The target was a helix-turn-helix transcriptional regulator from Nocardia.

Target sequence: MTTQHLVSRGFVDAAPVRKRIREFLDAKYSLYQLHKLTGVNTTTLGRIVNGNTSFADPDIAAIITSTTVADADAVYKPAIDPALLERIVDGEPCTPPLAKDKPAYARTLHGTYGWGSGRIADALSMSGTAVNKAISEAVA

Starting nanobody (both chains numbered sequentially): QVQLQESGGGLVQAGGSLRLSCAASGSVSSDDTMGWYRQAPGKQREFVAISTELLNRYAGSVKGRFTISRDNAKNTVYLQMNSLEPEDTAVYYCNVRSDIDDYWGQGTQVTVSA

Predicted complex (target, then binder):
């Protein structure tokens, strides 16, 4: 009981925490991937998601509920994949970036590689208007 | 086993800044989570900031004012606290968490006067 002064004095409803963990699983992330994002051990995550507890440690609850699928996407599916960018720059056949990521690729192709908007639009399957919007944000 | 030593706490006027440090001795891996928690008198301990292998997370009440950083070569985690408010007054605890183990420091007092 050496850490008794650190013991949480109250537990919170596990239901919102379970719902958030379920959102990660529904997005096809593993409990291990959620562990790496949050620092919460997989045994604890498993007990919560499987309904084995009605209450959660308030610190753990706060960490999990403040972490979203968008955070996981940013870590595990970054806006720019360096290998894909290299293939685009080299003119190699490749699967185009996801639509949500195209503005980031456009900004990098313009700013770092000096590509004109027409070349960018063709490479990324974007409208000229979308390319011009993306690269003017990078200049500002 | 891991032992944690916090430092950097003290008394500061509102609007001021403090930087907390926490040095870990023993075996700490770069993929362990290091973090800061705080407890004010009569309140529950609350999460302040964590640094995982992959990202940093902040409690909403400190986001934009506090910055966590770590130096894995020194097994040390820092908390830069800016724009301090009296409501930030608490004992601040360092934590190291792995998949199996959970280690806590003894805490350092931060007092913010109006």
């Amino acid at each position: 009981m050496t850490t008794q002064h650190l013991v949480s004095r109250g537990f919170v409803d596990a239901a919102p925490v379970r719902k958030r963990i379920r959102e990660f699983l529904d997005a096809k992330y593993s409990l291990y991937q959620l562990h790496k994002l949050t620092g919460v051990n997989t045994t604890t995550l498993g007990r919560i998601v499987n309904g084995n507890t009605s209450f959660a440690d308030p610190d753990i609850a706060a960490i999990i509920t403040s972490t979203t699928v968008a955070d996981a996407d940013a870590v595990y599916k970054p806006a720019i994949d360096p290998a894909l960018l290299e293939r685009i720059v080299d003119g190699e056949p490749c699967t185009p970036p996801l639509a949500k990521d195209k503005p980031a690729y456009a900004r990098t192709l313009h700013g770092t590689y000096g590509w004109g908007s027409g070349r960018i639009a063709d490479a990324l399957s974007m409208s000229g208007t979308a390319v011009n919007k993306a690269i003017s944000e990078a200049v500002a | 086993q891991v032992q944690l030593q916090e430092s950097g706490g003290g008394l500061v006027q509102a609007g001021g800044s403090l930087r907390l440090s926490c040095a870990a001795s023993g075996s700490v891996s770069s993929d362990d989570t290091m973090g800061w928690y705080r407890q004010a008198p009569g309140k529950q301990r609350e999460f302040v900031a964590i640094s995982t292998e992959l990202l940093n997370r902040y409690a909403g009440s400190v986001k934009g004012r506090f910055t966590i950083s770590r130096d894995n070569a020194k097994n040390t985690v820092y908390l830069q606290m800016n724009s301090l408010e009296p409501e930030d007054t608490a004992v601040y605890y360092c934590n190291v968490r792995s998949d199996i183990d959970d280690y806590w420091g003894q805490g350092t007092q931060v007092t913010v006067s109006a």

All structures and binding effects described here came from computational prediction, not from experiments at the bench.

## Variant 1

With p.Thr33Leu + p.Ile50Val + p.Leu54Lys, the nanobody was predicted to bind far more weakly than the starting design. No reliable pose emerged. The binder's Leu54 had nestled against target Lys36, Leu37, Val75 and Tyr76, a largely nonpolar patch that would probably resist a lysine, although the other mutations may have contributed.

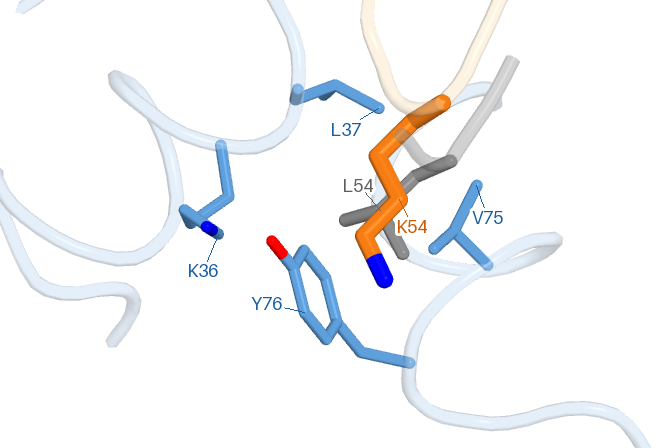
Binder p.Leu54Lys beside target Lys36, Leu37, Val75 and Tyr76, with the old side chain gray, the new one orange and the target blue. Each close-up shows one of several predicted models, with close polar atoms joined by dashes; the discussion ignores those that don't recur across predictions.

## Variant 2

The combination p.Thr33Tyr + p.Thr52Glu + p.Leu54Val also underperformed badly in silico. The binder's Thr52 had hydrogen-bonded to the backbone of target Lys36 while resting on Leu37 and Thr38. A long, charged glutamate seemed ill suited to such close quarters, but without a credible pose the cause stayed uncertain.

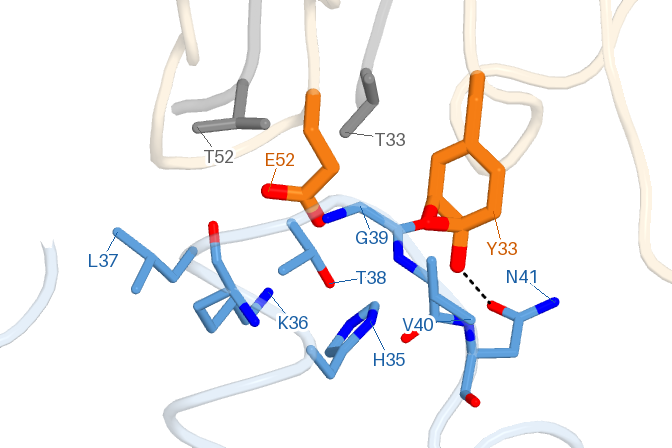
Binder p.Thr52Glu and p.Thr33Tyr with target residues His35 through Asn41.

## Variant 3

The pair p.Asp31Glu + p.Ile100Asp was predicted to be helpful and became the current lead. Glu31 in CDR1 preserved the salt bridge to target Lys36. In CDR3, Asp100 hydrogen-bonded to target Asn41, where isoleucine had made no lasting contact. That polar pairing may have outweighed the packing lost elsewhere, against target Leu6, His35 and Thr38.

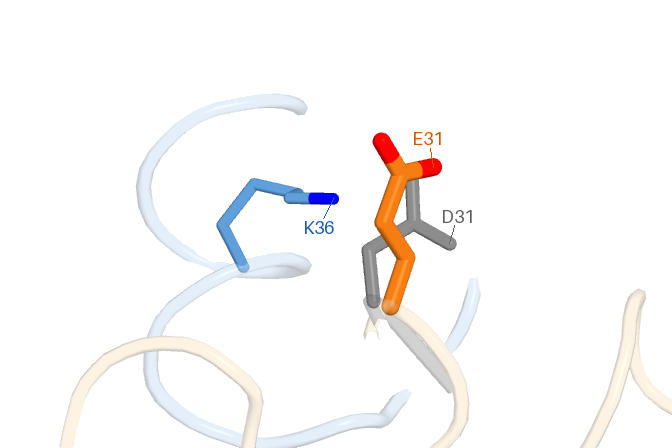
Binder p.Asp31Glu next to target Lys36.

## Variant 4

After p.Arg57Tyr + p.Asp99Trp + p.Asp100His, the modelled interface deteriorated relative to the current lead. The binder's Tyr57 traded arginine's bonds to target Ser66 and Asp71 for hydrogen bonds to Leu37 and Thr67, and Trp99 lay against target His35 and Asn41. These gains apparently fell short, as His100 let go of target Asn41 and binder Thr52 lost its bond to the Lys36 backbone.

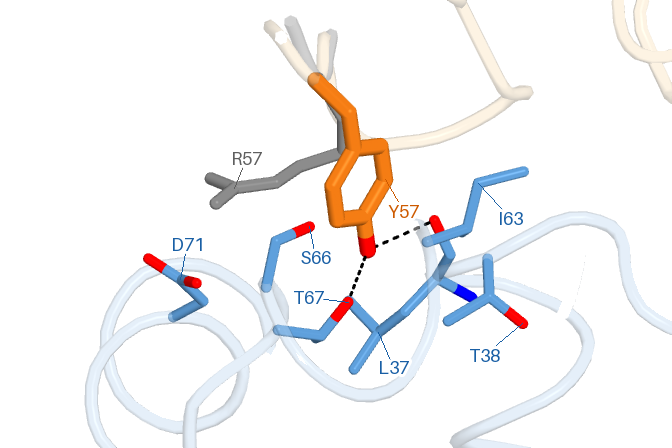
Binder p.Arg57Tyr among target Leu37, Thr38, Ile63, Ser66, Thr67 and Asp71.

## Variant 5

A nanobody carrying p.Glu31Asp + p.Ile50Trp was predicted to bind worse. Asp31 still paired with target Lys36, and Trp50 met target Ile63 as isoleucine had. However, the binder's framework Phe47 lost its packing and backbone hydrogen bond to target Asp59, perhaps because the bulky indole nudged the surfaces apart.

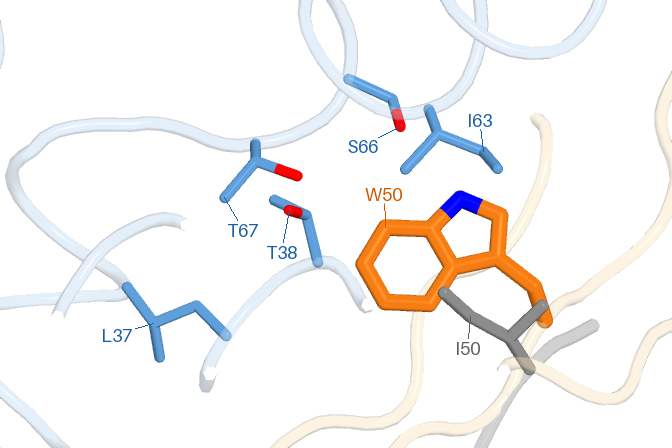
Binder p.Ile50Trp near target Leu37, Thr38, Ile63, Ser66 and Thr67.

## Variant 6

Introducing p.Thr52Val + p.Arg97Tyr was predicted to be very harmful, leaving no dependable pose. Valine matches threonine in shape but lacks the hydroxyl, the likely means by which binder Thr52 bonded to the backbone of target Lys36 and Leu37. The binder's Arg97 had only grazed target Gly39 and Ile63, though an aromatic ring there could also have interfered.

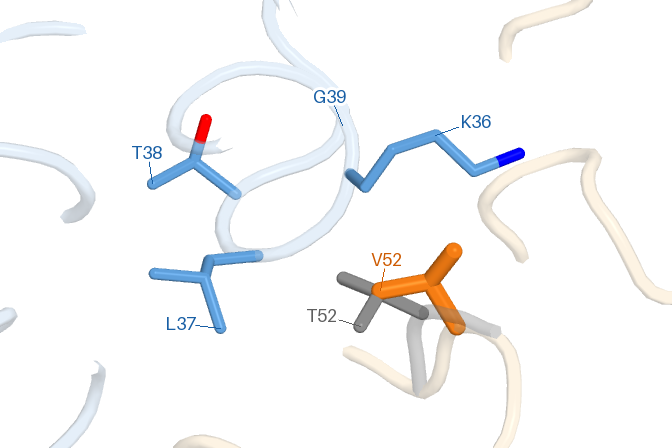
Binder p.Thr52Val, laid onto the earlier pose, with target Lys36, Leu37, Thr38 and Gly39.

## Variant 7

For p.Ile50Leu + p.Thr52Leu + p.Glu53Trp, binding was predicted to be much weaker. The complex could not be placed reliably. These CDR2 mutations removed both the Thr52 hydroxyl and the Glu53 charge that paired with target Lys36, plausibly costing the loop its polar anchors.

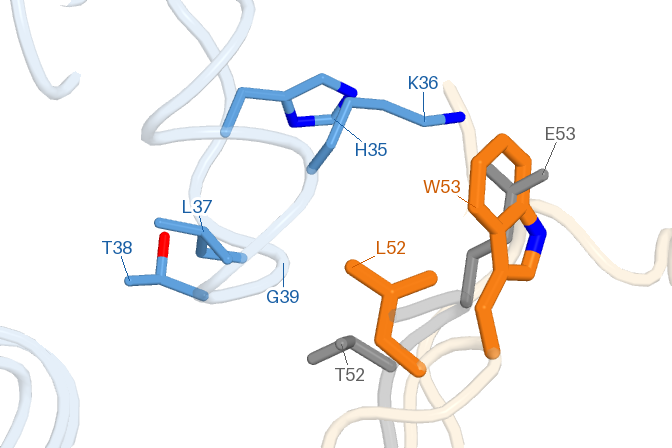
Binder p.Thr52Leu and p.Glu53Trp, overlaid on the earlier pose, with target His35 through Gly39.

## Variant 8

The modelled interface deteriorated sharply with p.Glu31Phe + p.Thr33Pro. No trustworthy pose remained to inspect. Phenylalanine could not reproduce the binder's salt bridge to target Lys36, and proline, replacing a threonine that just brushed target Gly39, may have distorted CDR1.

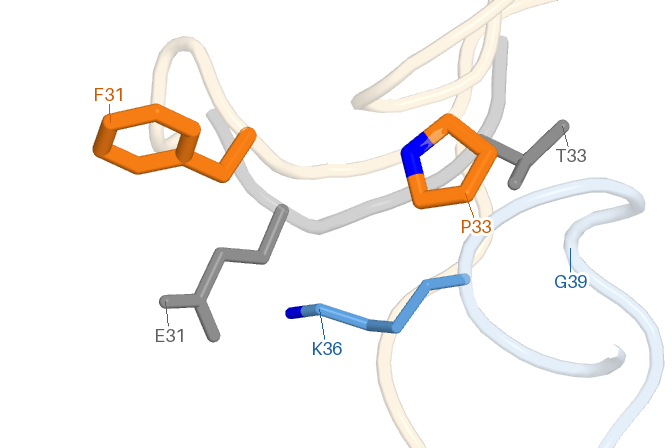
Binder p.Thr33Pro and p.Glu31Phe with target Lys36 and Gly39.

## Variant 9

Next, p.Thr52Ile + p.Leu54Arg underperformed in silico. The nanobody adopted a different pose, with Ile52 against target Lys36 and Val75 and its backbone bonds gone. Binder Arg54 left the nonpolar patch, bonding to the backbone of target Ala74 and Lys77 and pairing with target Asp101, but approaching the like charge of target Lys100. This seemed a poor substitute for the original fit.

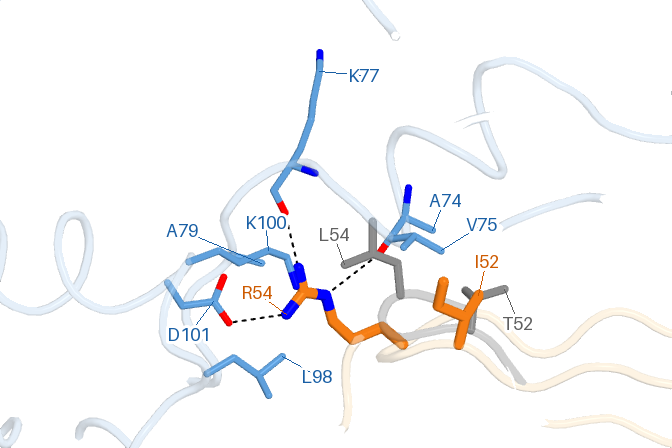
Binder p.Leu54Arg and p.Thr52Ile, with the old binder laid onto the new pose, near target Ala74, Val75, Lys77, Lys100 and Asp101.

## Variant 10

The mutations p.Leu54Tyr + p.Arg97Leu were predicted to bind far worse, with no convincing pose. Tyrosine may have fitted poorly where binder Leu54 had met target Leu37, Val75 and Tyr76, but its effect could not be separated from that of the CDR3 change.

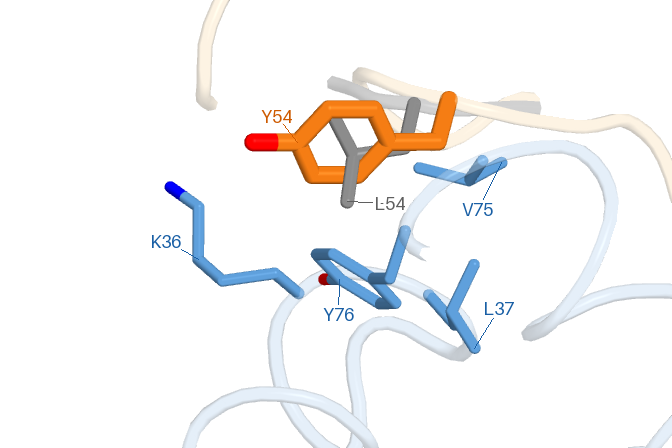
Binder p.Leu54Tyr with target Lys36, Leu37, Val75 and Tyr76.

## Variant 11

Together, p.Glu31His + p.Ile50Leu + p.Leu55Ile were predicted to be harmful. The binder's Leu50 and Ile55 added packing on target Thr38 and Val75, respectively, and its Arg57 gained hydrogen bonds. The losses probably mattered more: His31 gave up the salt bridge to target Lys36, binder Phe47 released target Asp59, and binder Thr52 lost its bond to the Leu37 backbone.

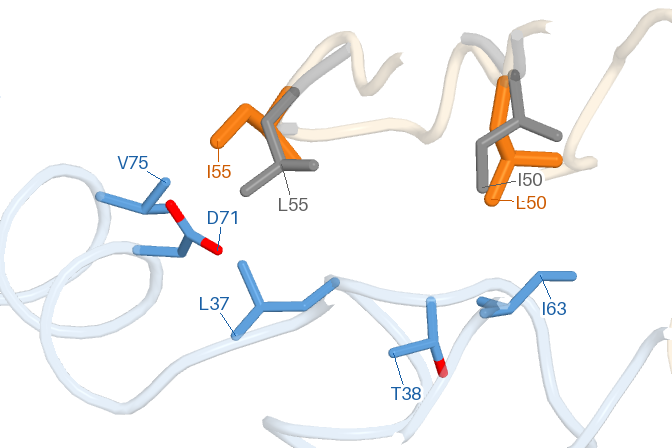
Binder p.Leu55Ile and p.Ile50Leu among target Leu37, Thr38, Ile63, Asp71 and Val75.

## Variant 12

With p.Thr33Val + p.Leu55Ile + p.Arg57Ile, the design was predicted to bind much more tightly and became the current lead. Binder Val33 and Ile55 kept their predecessors' contacts with target Gly39 and Leu37. The clearest change was at Ile57, which exchanged arginine's hydrogen bond and salt bridge for packing against target Thr38, Ser66 and Thr67. A compact hydrophobe plausibly suited this threonine-lined surface better than a flexible charge, although it was not tested alone. Binder Thr52 lost its bond to target Lys36 but kept the one to Leu37.

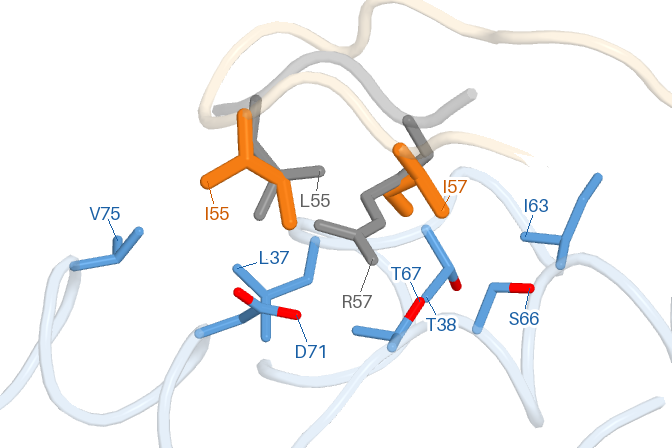
Binder p.Arg57Ile and p.Leu55Ile with target Leu37, Thr38, Ile63, Ser66, Thr67, Asp71 and Val75.

## Variant 13

Against this new lead, p.Leu54Tyr + p.Ile55Val + p.Asp100Val underperformed in silico. Binder Tyr54 reached target Lys36 and Val75 but missed Leu37 and Tyr76, suggesting that a flat ring filled the patch less well than leucine. Val55 still touched target Leu37, while Val100 lost what had become a faint contact with target Asn41.

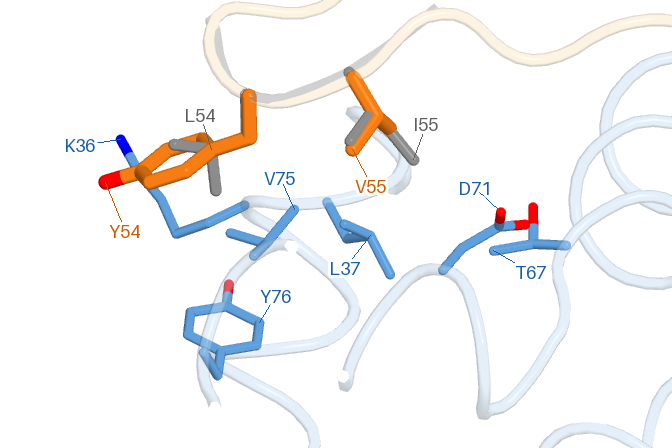
Binder p.Leu54Tyr and p.Ile55Val near target Lys36, Leu37, Val75 and Tyr76.

## Variant 14

The pair p.Arg97Asn + p.Asp101Asn was predicted to be harmless but no real gain, so the current lead stayed. Binder Arg97 had only skimmed target Gly39, and binder Asp101 had no stable partner. Neither asparagine engaged the target, consistent with these CDR3 side chains contributing little.

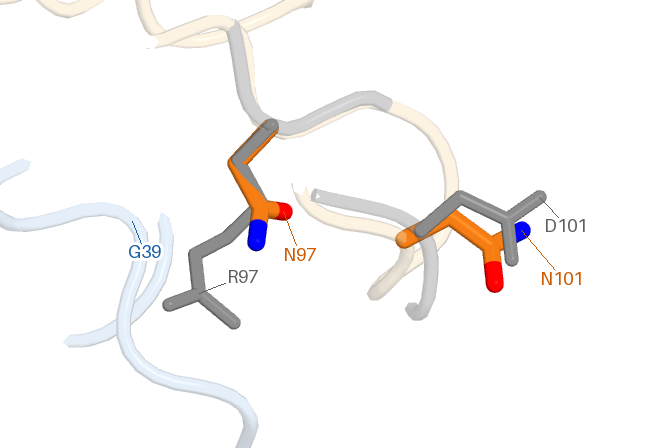
Binder p.Arg97Asn and p.Asp101Asn with target Gly39.

## Variant 15

Predicted binding was weaker with p.Thr52Ser + p.Glu53Asp + p.Tyr58Phe. Binder Ser52 kept the bond to the target's Leu37 backbone but lost threonine's packing, and Asp53 seemed too short to reach target Lys36. Backbone hydrogen bonds from binder residues 58 and 47 to target Ser66 and Asp59 also disappeared. Extra packing by binder Ile50 and Ile55 apparently did not compensate.

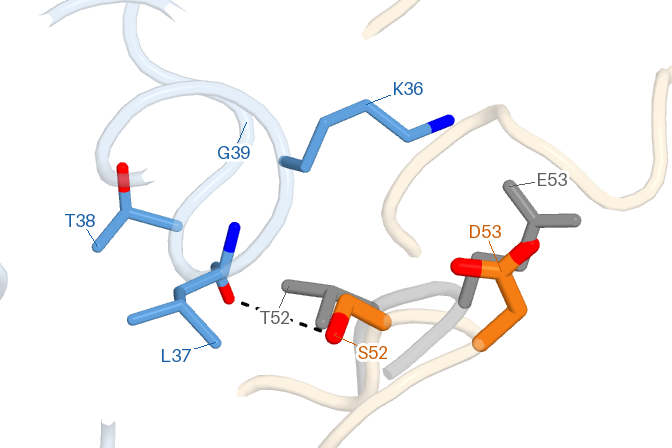
Binder p.Thr52Ser and p.Glu53Asp beside target Lys36, Leu37, Thr38 and Gly39.

## Variant 16

The set p.Thr52Tyr + p.Leu54Ile + p.Ile55Asp was predicted to be severely harmful, and no reliable pose formed. All three binder positions had pressed on target Leu37. Added bulk, altered branching and a negative charge around that leucine could each have disrupted the fit.

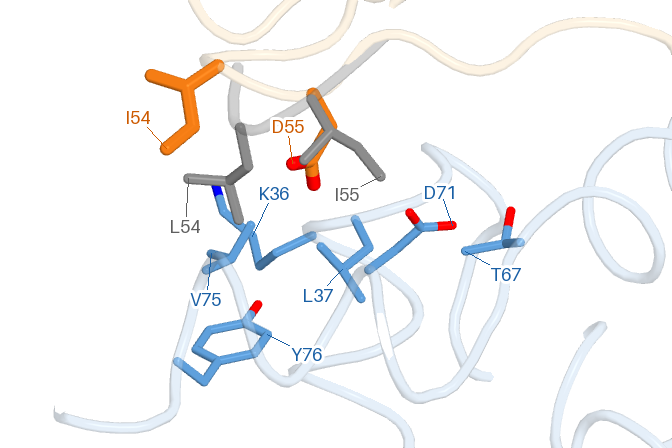
Binder p.Ile55Asp and p.Leu54Ile, placed on the earlier pose, near target Lys36, Leu37, Asp71, Val75 and Tyr76.

## Variant 17

The modelled interface improved with p.Ala59Gln + p.Ser98Asn + p.Asp102Ser, and all three were carried forward. Binder Gln59 only brushed target Ser66, as alanine had, and the two CDR3 positions made no persistent contact before or after. The contacts therefore did not explain the gain.

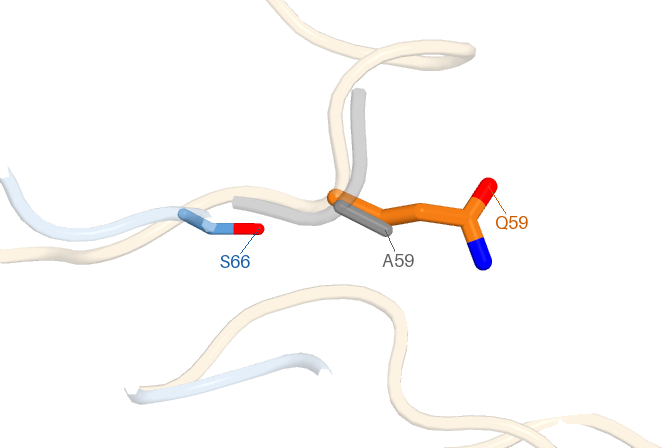
Binder p.Ala59Gln next to target Ser66.

## What the predictions favored

Variant 17 was the best design, with a confidently modelled interface and far better predicted binding than the start. It carried p.Asp31Glu + p.Thr33Val + p.Leu55Ile + p.Arg57Ile + p.Ala59Gln + p.Ser98Asn + p.Ile100Asp + p.Asp102Ser.

Final sequence: QVQLQESGGGLVQAGGSLRLSCAASGSVSSEDVMGWYRQAPGKQREFVAISTELINIYQGSVKGRFTISRDNAKNTVYLQMNSLEPEDTAVYYCNVRNDDDSYWGQGTQVTVSA

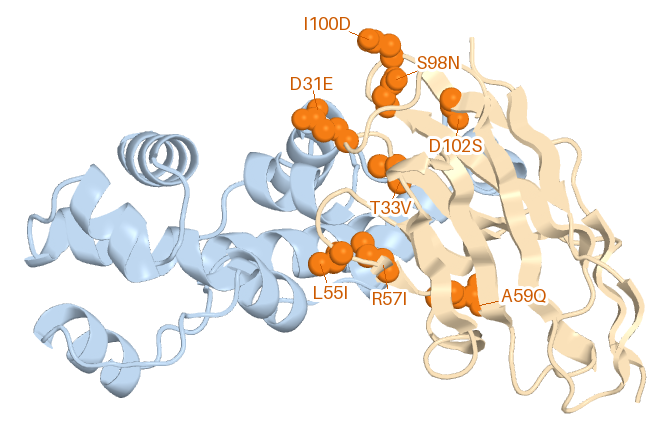
The final complex, with the target pale blue, the binder pale orange and side chains that differ from the start as orange spheres.

The predictions favored an interface carried by CDR2 and the adjoining framework. In CDR2, that meant Thr52 for both its backbone hydrogen bond and packing at target Leu37, and Glu53 for the reach to pair with target Lys36. Aliphatic side chains supplied the rest: Leu54 against target Lys36, Leu37, Val75 and Tyr76, Ile55 on Leu37, Ile50 on Ile63, and Ile57 on Thr38, Ser66 and Thr67.

In the framework, Tyr37, Arg45 and Phe47 held target Asp59 through packing, a salt bridge and a backbone hydrogen bond, respectively. CDR3 contributed little directly, although its Arg97 bonded to the target's Gly39 backbone in the final model.

Mutations always came in groups, so individual effects remained inferences. Still, every variant that replaced binder Ile50, Thr52, Glu53 or Leu54 was predicted to bind worse, as was each that removed the acid at position 31. The models argued for keeping those features and avoiding new charges or bulky rings against the nonpolar patch around target Leu37.